Q: How does a small protein grip a surface that mixes greasy side chains, charges and a strand whose backbone needs hydrogen-bond partners? That is the problem posed by this site on putative prefoldin subunit 2, from Pentapetalae.

The target is: MAGKVEGDGKEPINEQAVANIYGAIRSEINQIYSKITELEMEVSEHSLVINAIQPLDPSRRCYRMIGGVLVERTIKEVLPAVQRNKEGLEEVIARLNEALEKKKKELVALHREFL

The starting minibinder, of 89 residues, is: SSSAVAEFELFSPGRRGAPPEKELRRIAELALERVFAYEAGDEEKAERARRRLLRELRKNRKKLKGYKTLKVLAGDPDGEEIFVQIDLQ

Modelled complex:
Amino acid sequence: MAGKVEGDGKEPINEQAVANIYGAIRSEINQIYSKITELEMEVSEHSLVINAIQPLDPSRRCYRMIGGVLVERTIKEVLPAVQRNKEGLEEVIARLNEALEKKKKELVALHREFL
Amino acid sequence: SSSAVAEFELFSPGRRGAPPEKELRRIAELALERVFAYEAGDEEKAERARRRLLRELRKNRKKLKGYKTLKVLAGDPDGEEIFVQIDLQ
């Protein structure tokens, strides 16, 4: 009887709405996880670069090419920039992990409500 | 020096999957040629290498989609090393 009040004309609509919300949350979880994986690969590559250039003489010349432009730098300038870039990526990953946990809580709450 | 860069390391942050190794090595070679010509004061050779590098980047734009920078560490027998970054956009 109670299921009929919420359910018959409304239960397919309510069940559809719950399914849509569930799907949206799961889709967001998958998107967040995929982005974290991409960023972790970038962090790993930054770590490899840092390990390779960290033992070099700080005054050693480095170059960056941006389109047709050649920019001269030194290891002293480049190493901290790569380190800061890695740290920035790690901060984004940390925030995405927080968002991921929040979405997981939303999913659990939805599951508990309807099971 | 006339010491050819026979060995260099590539760091290619970005996408999952197998990177386009041959294309990235060609780009790295042109970038190093440009740097060495620049250091030698050979403006004509540096300009030719720059033009070839830009052509390779355009030619391979589709294959390079998803790769942001190519980082190259190259050395010579004397242990001096050069670090070069190439934006792949």
């Amino acid at each position: 009887m109670a299921g009929k009040v919420e359910g018959d004309g409304k239960e397919p609509i309510n069940e559809q709405a719950v399914a849509n919300i569930y799907g949206a949350i799961r889709s967001e979880i998958n998107q967040i996880y995929s982005k974290i994986t991409e960023l972790e690969m970038e962090v790993s590559e930054h770590s490899l670069v840092i390990n390779a250039i960290q033992p070099l003489d700080p005054s050693r010349r480095c170059y960056r090419m941006i389109g047709g432009v050649l920019v001269e730098r030194t290891i002293k300038e480049v190493l901290p920039a790569v380190q800061r870039n890695k740290e920035g990526l790690e901060e984004v990953i940390a925030r995405l992990n927080e968002a991921l946990e929040k979405k997981k809580k939303e999913l659990v709450a939805l599951h508990r409500e309807f099971l | 020096s006339s010491s050819a860069v026979a060995e260099f390391e590539l760091f290619s942050p970005g996408r999952r999957g197998a990177p386009p190794e041959k294309e990235l090595r060609r780009i790295a070679e042109l970038a190093l040629e440009r740097v060495f010509a620049y250091e030698a004061g050979d403006e004509e050779k540096a300009e030719r290498a720059r033009r070839r590098l830009l052509r390779e980047l355009r030619k391979n734009r589709k294959k390079l989609k998803g790769y942001k920078t190519l980082k190259v560490l190259a050395g010579d027998p004397d242990g001096e090393e050069i670090f070069v970054q190439i934006d792949l956009q």

A: All the structures and binding effects here come from a predictive model, not from experiments. At the start, the binder's second strand pairs with the backbone of target Y63 and M65. Its first helix covers target Y63, M65 and L70, while its loop residue F11 rests on L48 and V49 of a target helix. Each candidate is built on, and compared with, the best design so far, called the template.

Q: What comes of S12T in a loop, K45A in the second helix and Q85E in the second strand?

A: The model finds this candidate more likely to bind, and it becomes the template. Binder E85 keeps the glutamine's backbone bonds to target Y63 and M65 and still lies against target R64, whose charge may suit an acid. T12 only grazes target E45, where serine made a backbone hydrogen bond, and binder position 45 has no stable contact either way. No single substitution can take the credit.

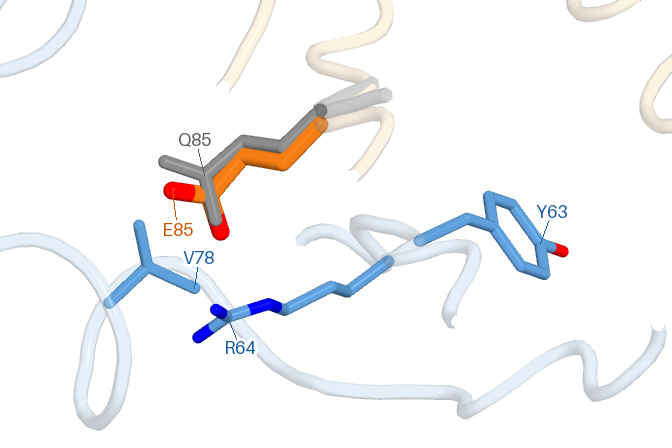
Q85E is shown with the old side chain in gray, the new one in orange, and target Y63, R64 and V78 in blue. Dashes in these pictures mark polar contacts in a single prediction; the description keeps to bonds found in a majority of the models.

Q: And F11Y in the loop, with L53I in the second helix?

A: Binding is predicted to be far less likely. Tyrosine meets target L48 and V49 as phenylalanine does, and either residue at binder position 53 just brushes target M65. A hydroxyl may be unwelcome on that nonpolar patch, but the contacts show no cause.

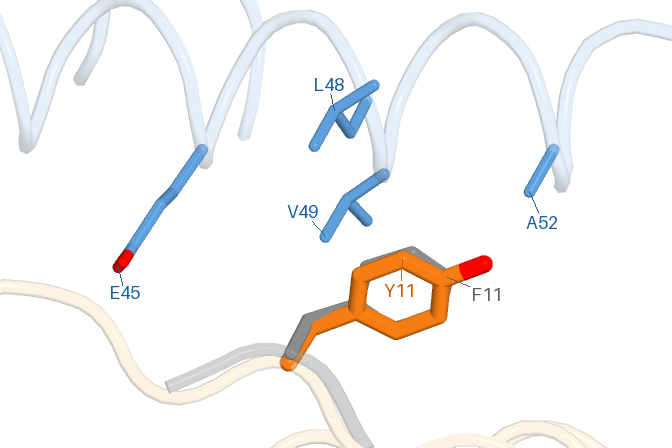
F11Y is shown beside target E45, L48, V49 and A52.

Q: What about two loop substitutions, F11V and E80Y?

A: This one is less likely to bind, by the model. Valine loses target L48 and V49, probably for lack of reach. Y80 trades a faint touch on target R60 for faint ones on A52 and L56. Elsewhere, binder E81 leaves target L56, though binder Y38 and L73 gain contacts.

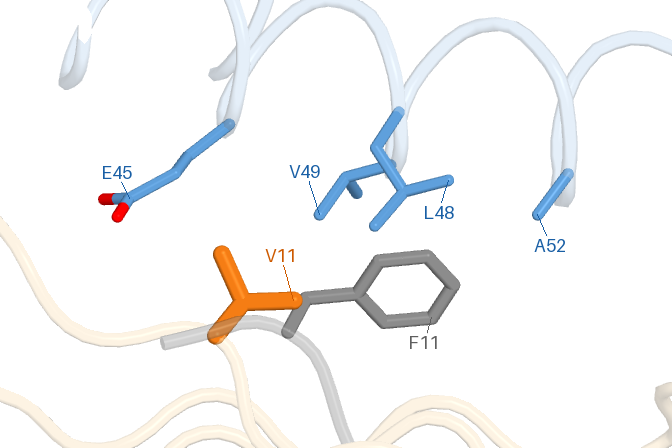
F11V is shown with target E45, L48, V49 and A52.

Q: How do L54H in the second helix and E81Y in a loop fare?

A: They make predicted binding less likely. Binder L54 lies over target G67 and G68, a contact histidine does not hold. Y81 preserves the glutamate's contacts with target L56 and R60, so the lost cover on the glycines is the more visible suspect.

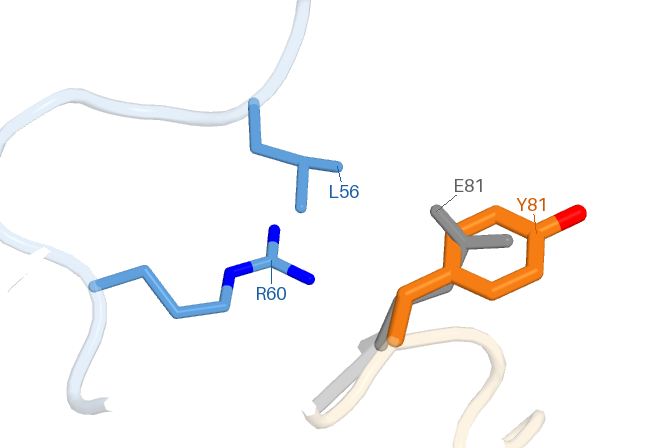
E81Y is shown near target L56 and R60.

Q: Suppose E80Y comes with F83M and E85K in the second strand?

A: The candidate is far less likely to bind, and the model cannot place it reliably. In the template, F83 sits among target V49, I53, C62 and V78. Flexible methionine may fill that pocket poorly, and lysine would bring a positive charge beside target R64. Binder E80 has little contact to lose.

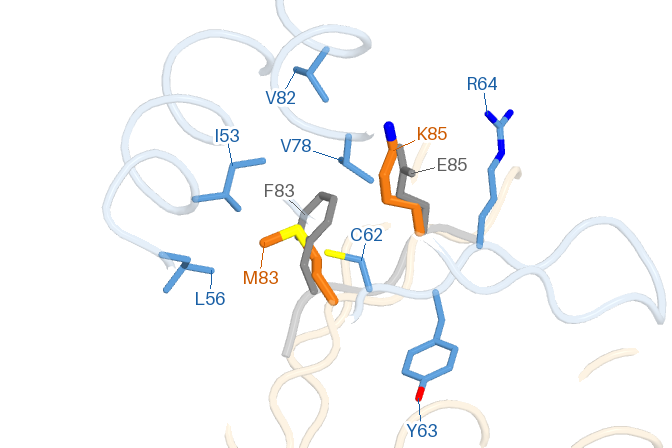
F83M and E85K are overlaid on the template's pose, near target I53, C62, Y63, R64 and V78.

Q: What happens with G14F in the loop and I86L in the second strand?

A: The model rates binding less likely. F14 settles against target M41, which glycine only skims, and L86 keeps the isoleucine's contact with target M65. The contacts do not explain the decline, though the loop may need glycine's flexibility.

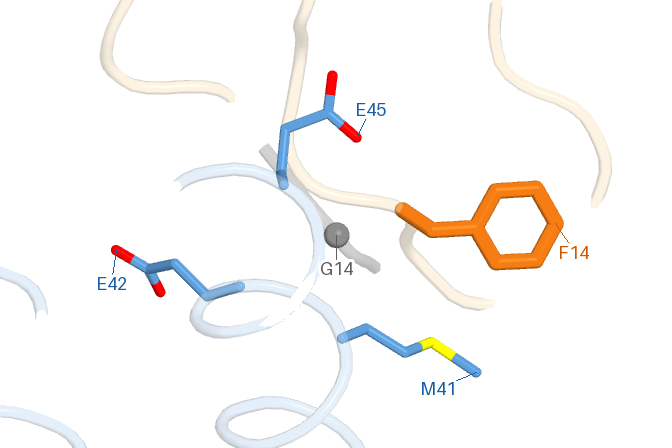
G14F is shown with target M41, E42 and E45.

Q: And F11L and T12N, with L73A in the first strand?

A: Binding becomes far less likely in the model, with no dependable arrangement of the two chains. Losing the ring that covers target L48 and V49 may matter most, since binder T12 and L73 touch the target only lightly, but the effects cannot be separated.

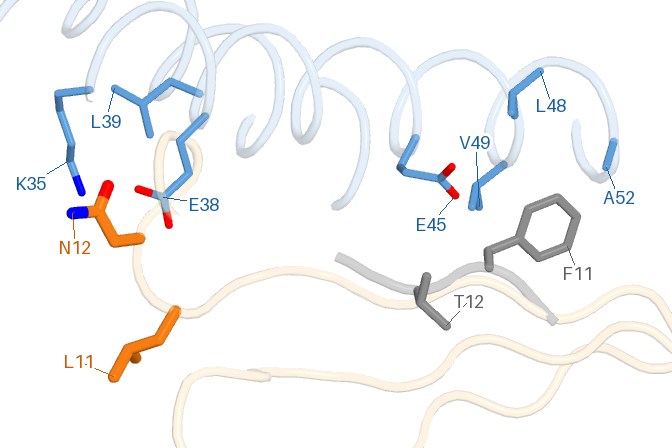
F11L and T12N are overlaid on the template's pose, with target residues including E45, L48 and V49.

Q: What do two tyrosines do, T12Y in the loop and A31Y in the first helix?

A: They leave the candidate far less likely to bind, by the model, and its position uncertain. Binder A31 sits directly against target M65, where a large ring may not fit. T12Y also adds bulk, near target E45, and could share the blame.

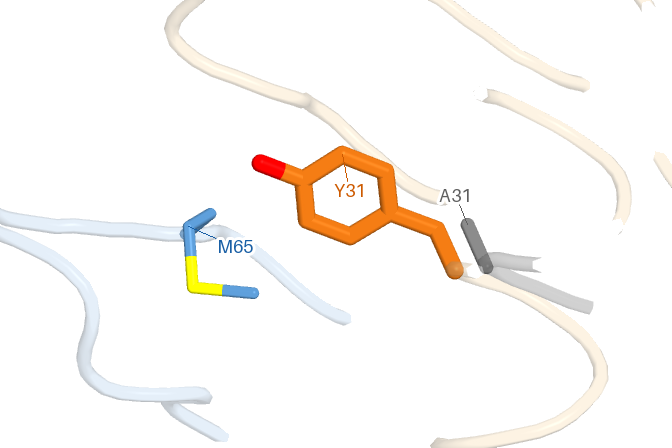
A31Y is shown next to target M65.

Q: How about F11Y with K71T in the first strand?

A: Predicted binding is far less likely. Y11 still meets target L48 and V49, T71 retains the lysine's contact with V49, and binder E39 even gains a salt bridge to target R61. The contacts offer no explanation, but both candidates carrying F11Y fall sharply, which casts suspicion on the hydroxyl.

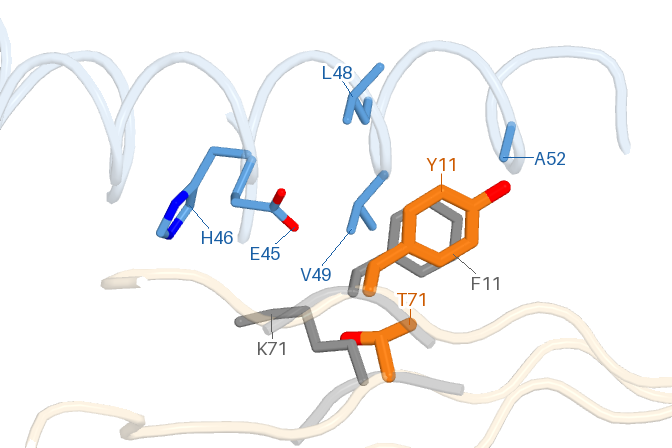
F11Y and K71T are shown with target E45, H46, L48, V49 and A52.

Q: What follows from R16Q in the loop, Y38S in the first helix and I82T in the second strand?

A: The model judges this far less likely to bind and gives no trustworthy complex. In the template, Y38 and I82 both lean on target Y63, Y38 also covers target L70, and R16 meets target T37. Smaller polar residues plausibly strip the cover from Y63 and L70.

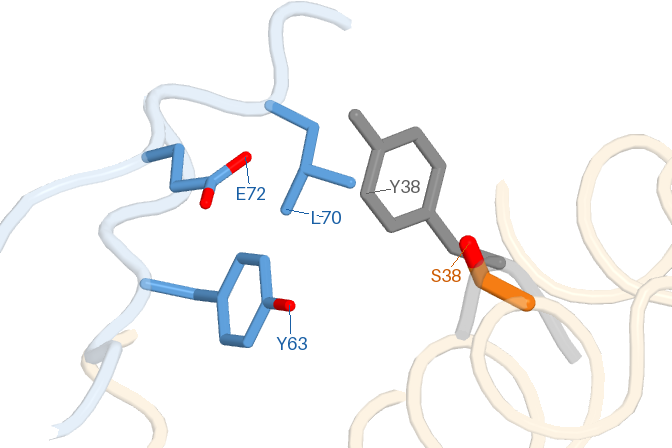
Y38S is overlaid on the template's pose, beside target Y63, L70 and E72.

Q: And V35R in the first helix, with F83W?

A: That candidate is far less likely to bind, by the model, and it docks differently. W83 lies against target V71 and R73, away from the phenylalanine's pocket and its backbone pairing, while R35 loses the valine's contact with target Y63. Either larger side chain could be crowding the original fit.

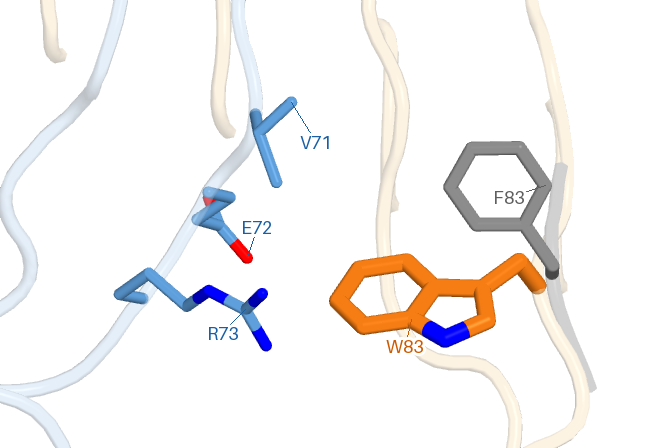
F83W is shown near target V71, E72 and R73, with the old binder superimposed on the new pose.

Q: What is the effect of L73F with E80D?

A: Binding is far less likely, according to the prediction. F73 presses on target A52, I53 and L56, a patch leucine hardly reaches, while D80 stays marginal at target R60. However, binder F11 loses target V49 and binder E81 loses target L56, so the new ring may displace its neighbours.

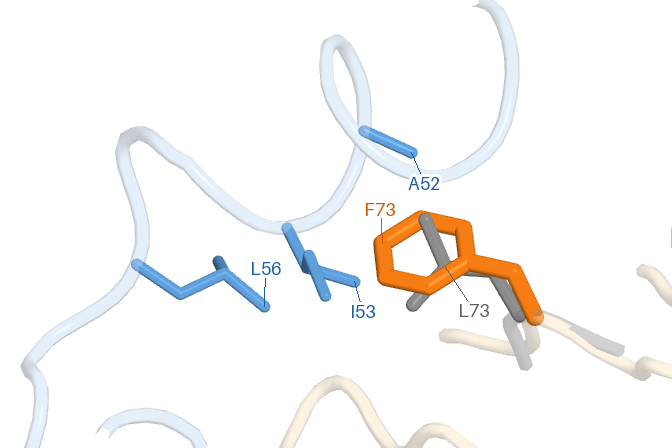
L73F is shown with target A52, I53 and L56.

Q: Where do L53F and E85S lead?

A: To a candidate the model considers less likely to bind. Binder F53 reaches target M65 and G68 more fully than leucine, but binder A31 loses M65, despite gains elsewhere. S85 keeps the strand pairing and contact with target R64, without a complementary charge. Either change could be responsible.

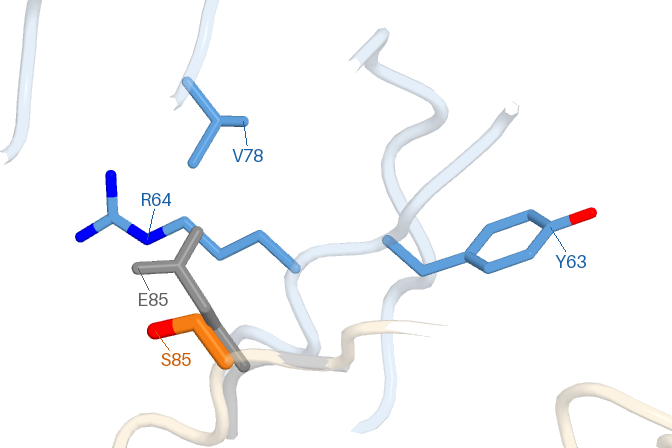
E85S is shown with target Y63, R64 and V78.

Q: What about S3A near the N-terminus, with K71F?

A: This candidate is more likely to bind, by the model, and both substitutions enter the template. Binder position 3 makes no lasting contact before or after. F71 meets target V49 as lysine does, and a nonpolar ring probably suits valine better. Binder F11 and P13 also gain contact with target E45, and P13 with H46.

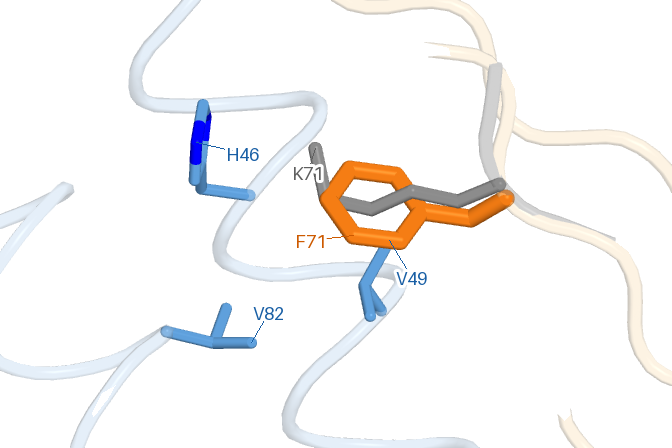
K71F is shown beside target H46, V49 and V82.

Q: How do two arginines fare, P13R in the loop and Y38R in the first helix?

A: The model makes binding more likely, so both are carried forward. Where proline rests on target E42, E45 and H46, R13 lies along M41 and E45, hydrogen-bonds to S44 and uses its backbone to bond with E45. R38 gives up the tyrosine's contacts with target Y63 and E72, but stays against L70 and bonds to its backbone. Binder R15 gains a salt bridge to target E45, although some template contacts go, including a bridge from E85 to target R64. Arginine may suit both spots by combining a long nonpolar stem with a hydrogen-bonding tip.

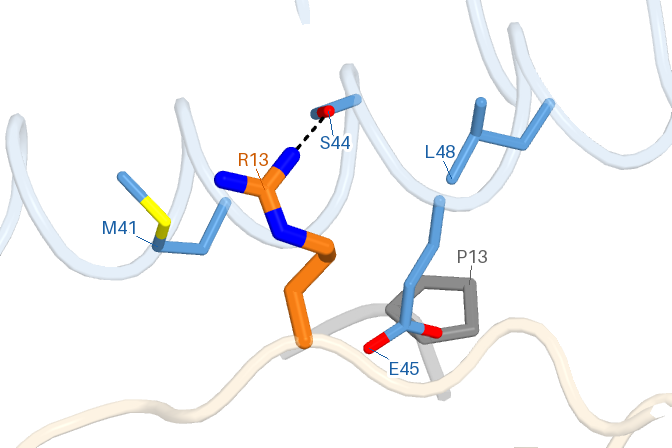
P13R is shown with target M41, S44, E45 and L48, the old binder superimposed on the new pose.

Q: And F11L, V35N and E85I together?

A: They make predicted binding far less likely, with no reliable placement. Leucine removes the ring from target L48, V49 and A52, asparagine puts a polar group where valine meets target Y63, and isoleucine removes the acid beside target R64. Any of these could contribute.

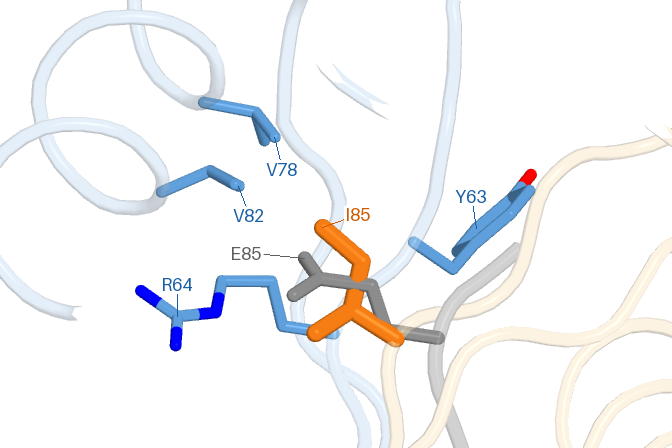
E85I is shown with target Y63, R64, V78 and V82.

Q: Which design comes out best overall?

A: The one carrying S3A, S12T, P13R, Y38R, K45A, K71F and Q85E. By the model, it is far more likely to bind than the start, and its interface is confidently predicted.

Its sequence is: SSAAVAEFELFTRGRRGAPPEKELRRIAELALERVFAREAGDEEAAERARRRLLRELRKNRKKLKGYKTLFVLAGDPDGEEIFVEIDLQ

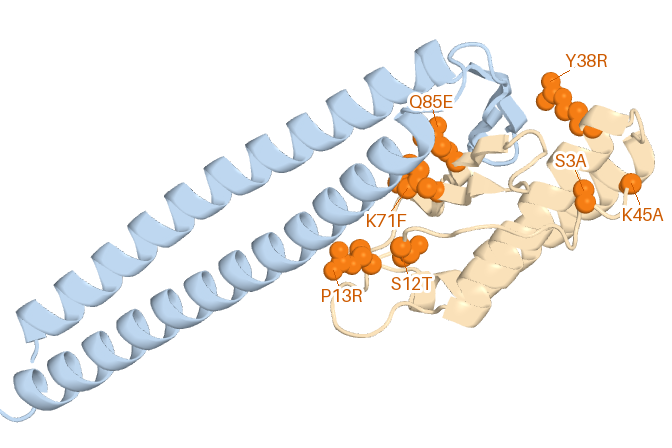
The whole final complex is shown with the target in pale blue, the binder in pale orange and the side chains that differ from the start as orange spheres.

Q: So what does this target want from a binder?

A: The predictions favor a strand that pairs with target Y63 and M65 through binder positions 83, 85 and 87, with phenylalanine at 83 in the nonpolar pocket and acids at 85 and 87 near target R64. Compact nonpolar residues at binder 31, 35, 82 and 86 cover Y63 and M65, and binder L54 covers target G68. On the target helix, the model prefers binder F11 and F71 around V49, with R13 and R15 near acidic E45. Binder position 38 appears to want a long side chain that reaches target L70.

The predictions disfavor replacing binder F11 or F83, even with similar residues, adding bulk at 31 or 73, putting polar groups at 35, and dropping the acid at 85. These are inferences from grouped substitutions, and extra contacts alone do not assure a better prediction.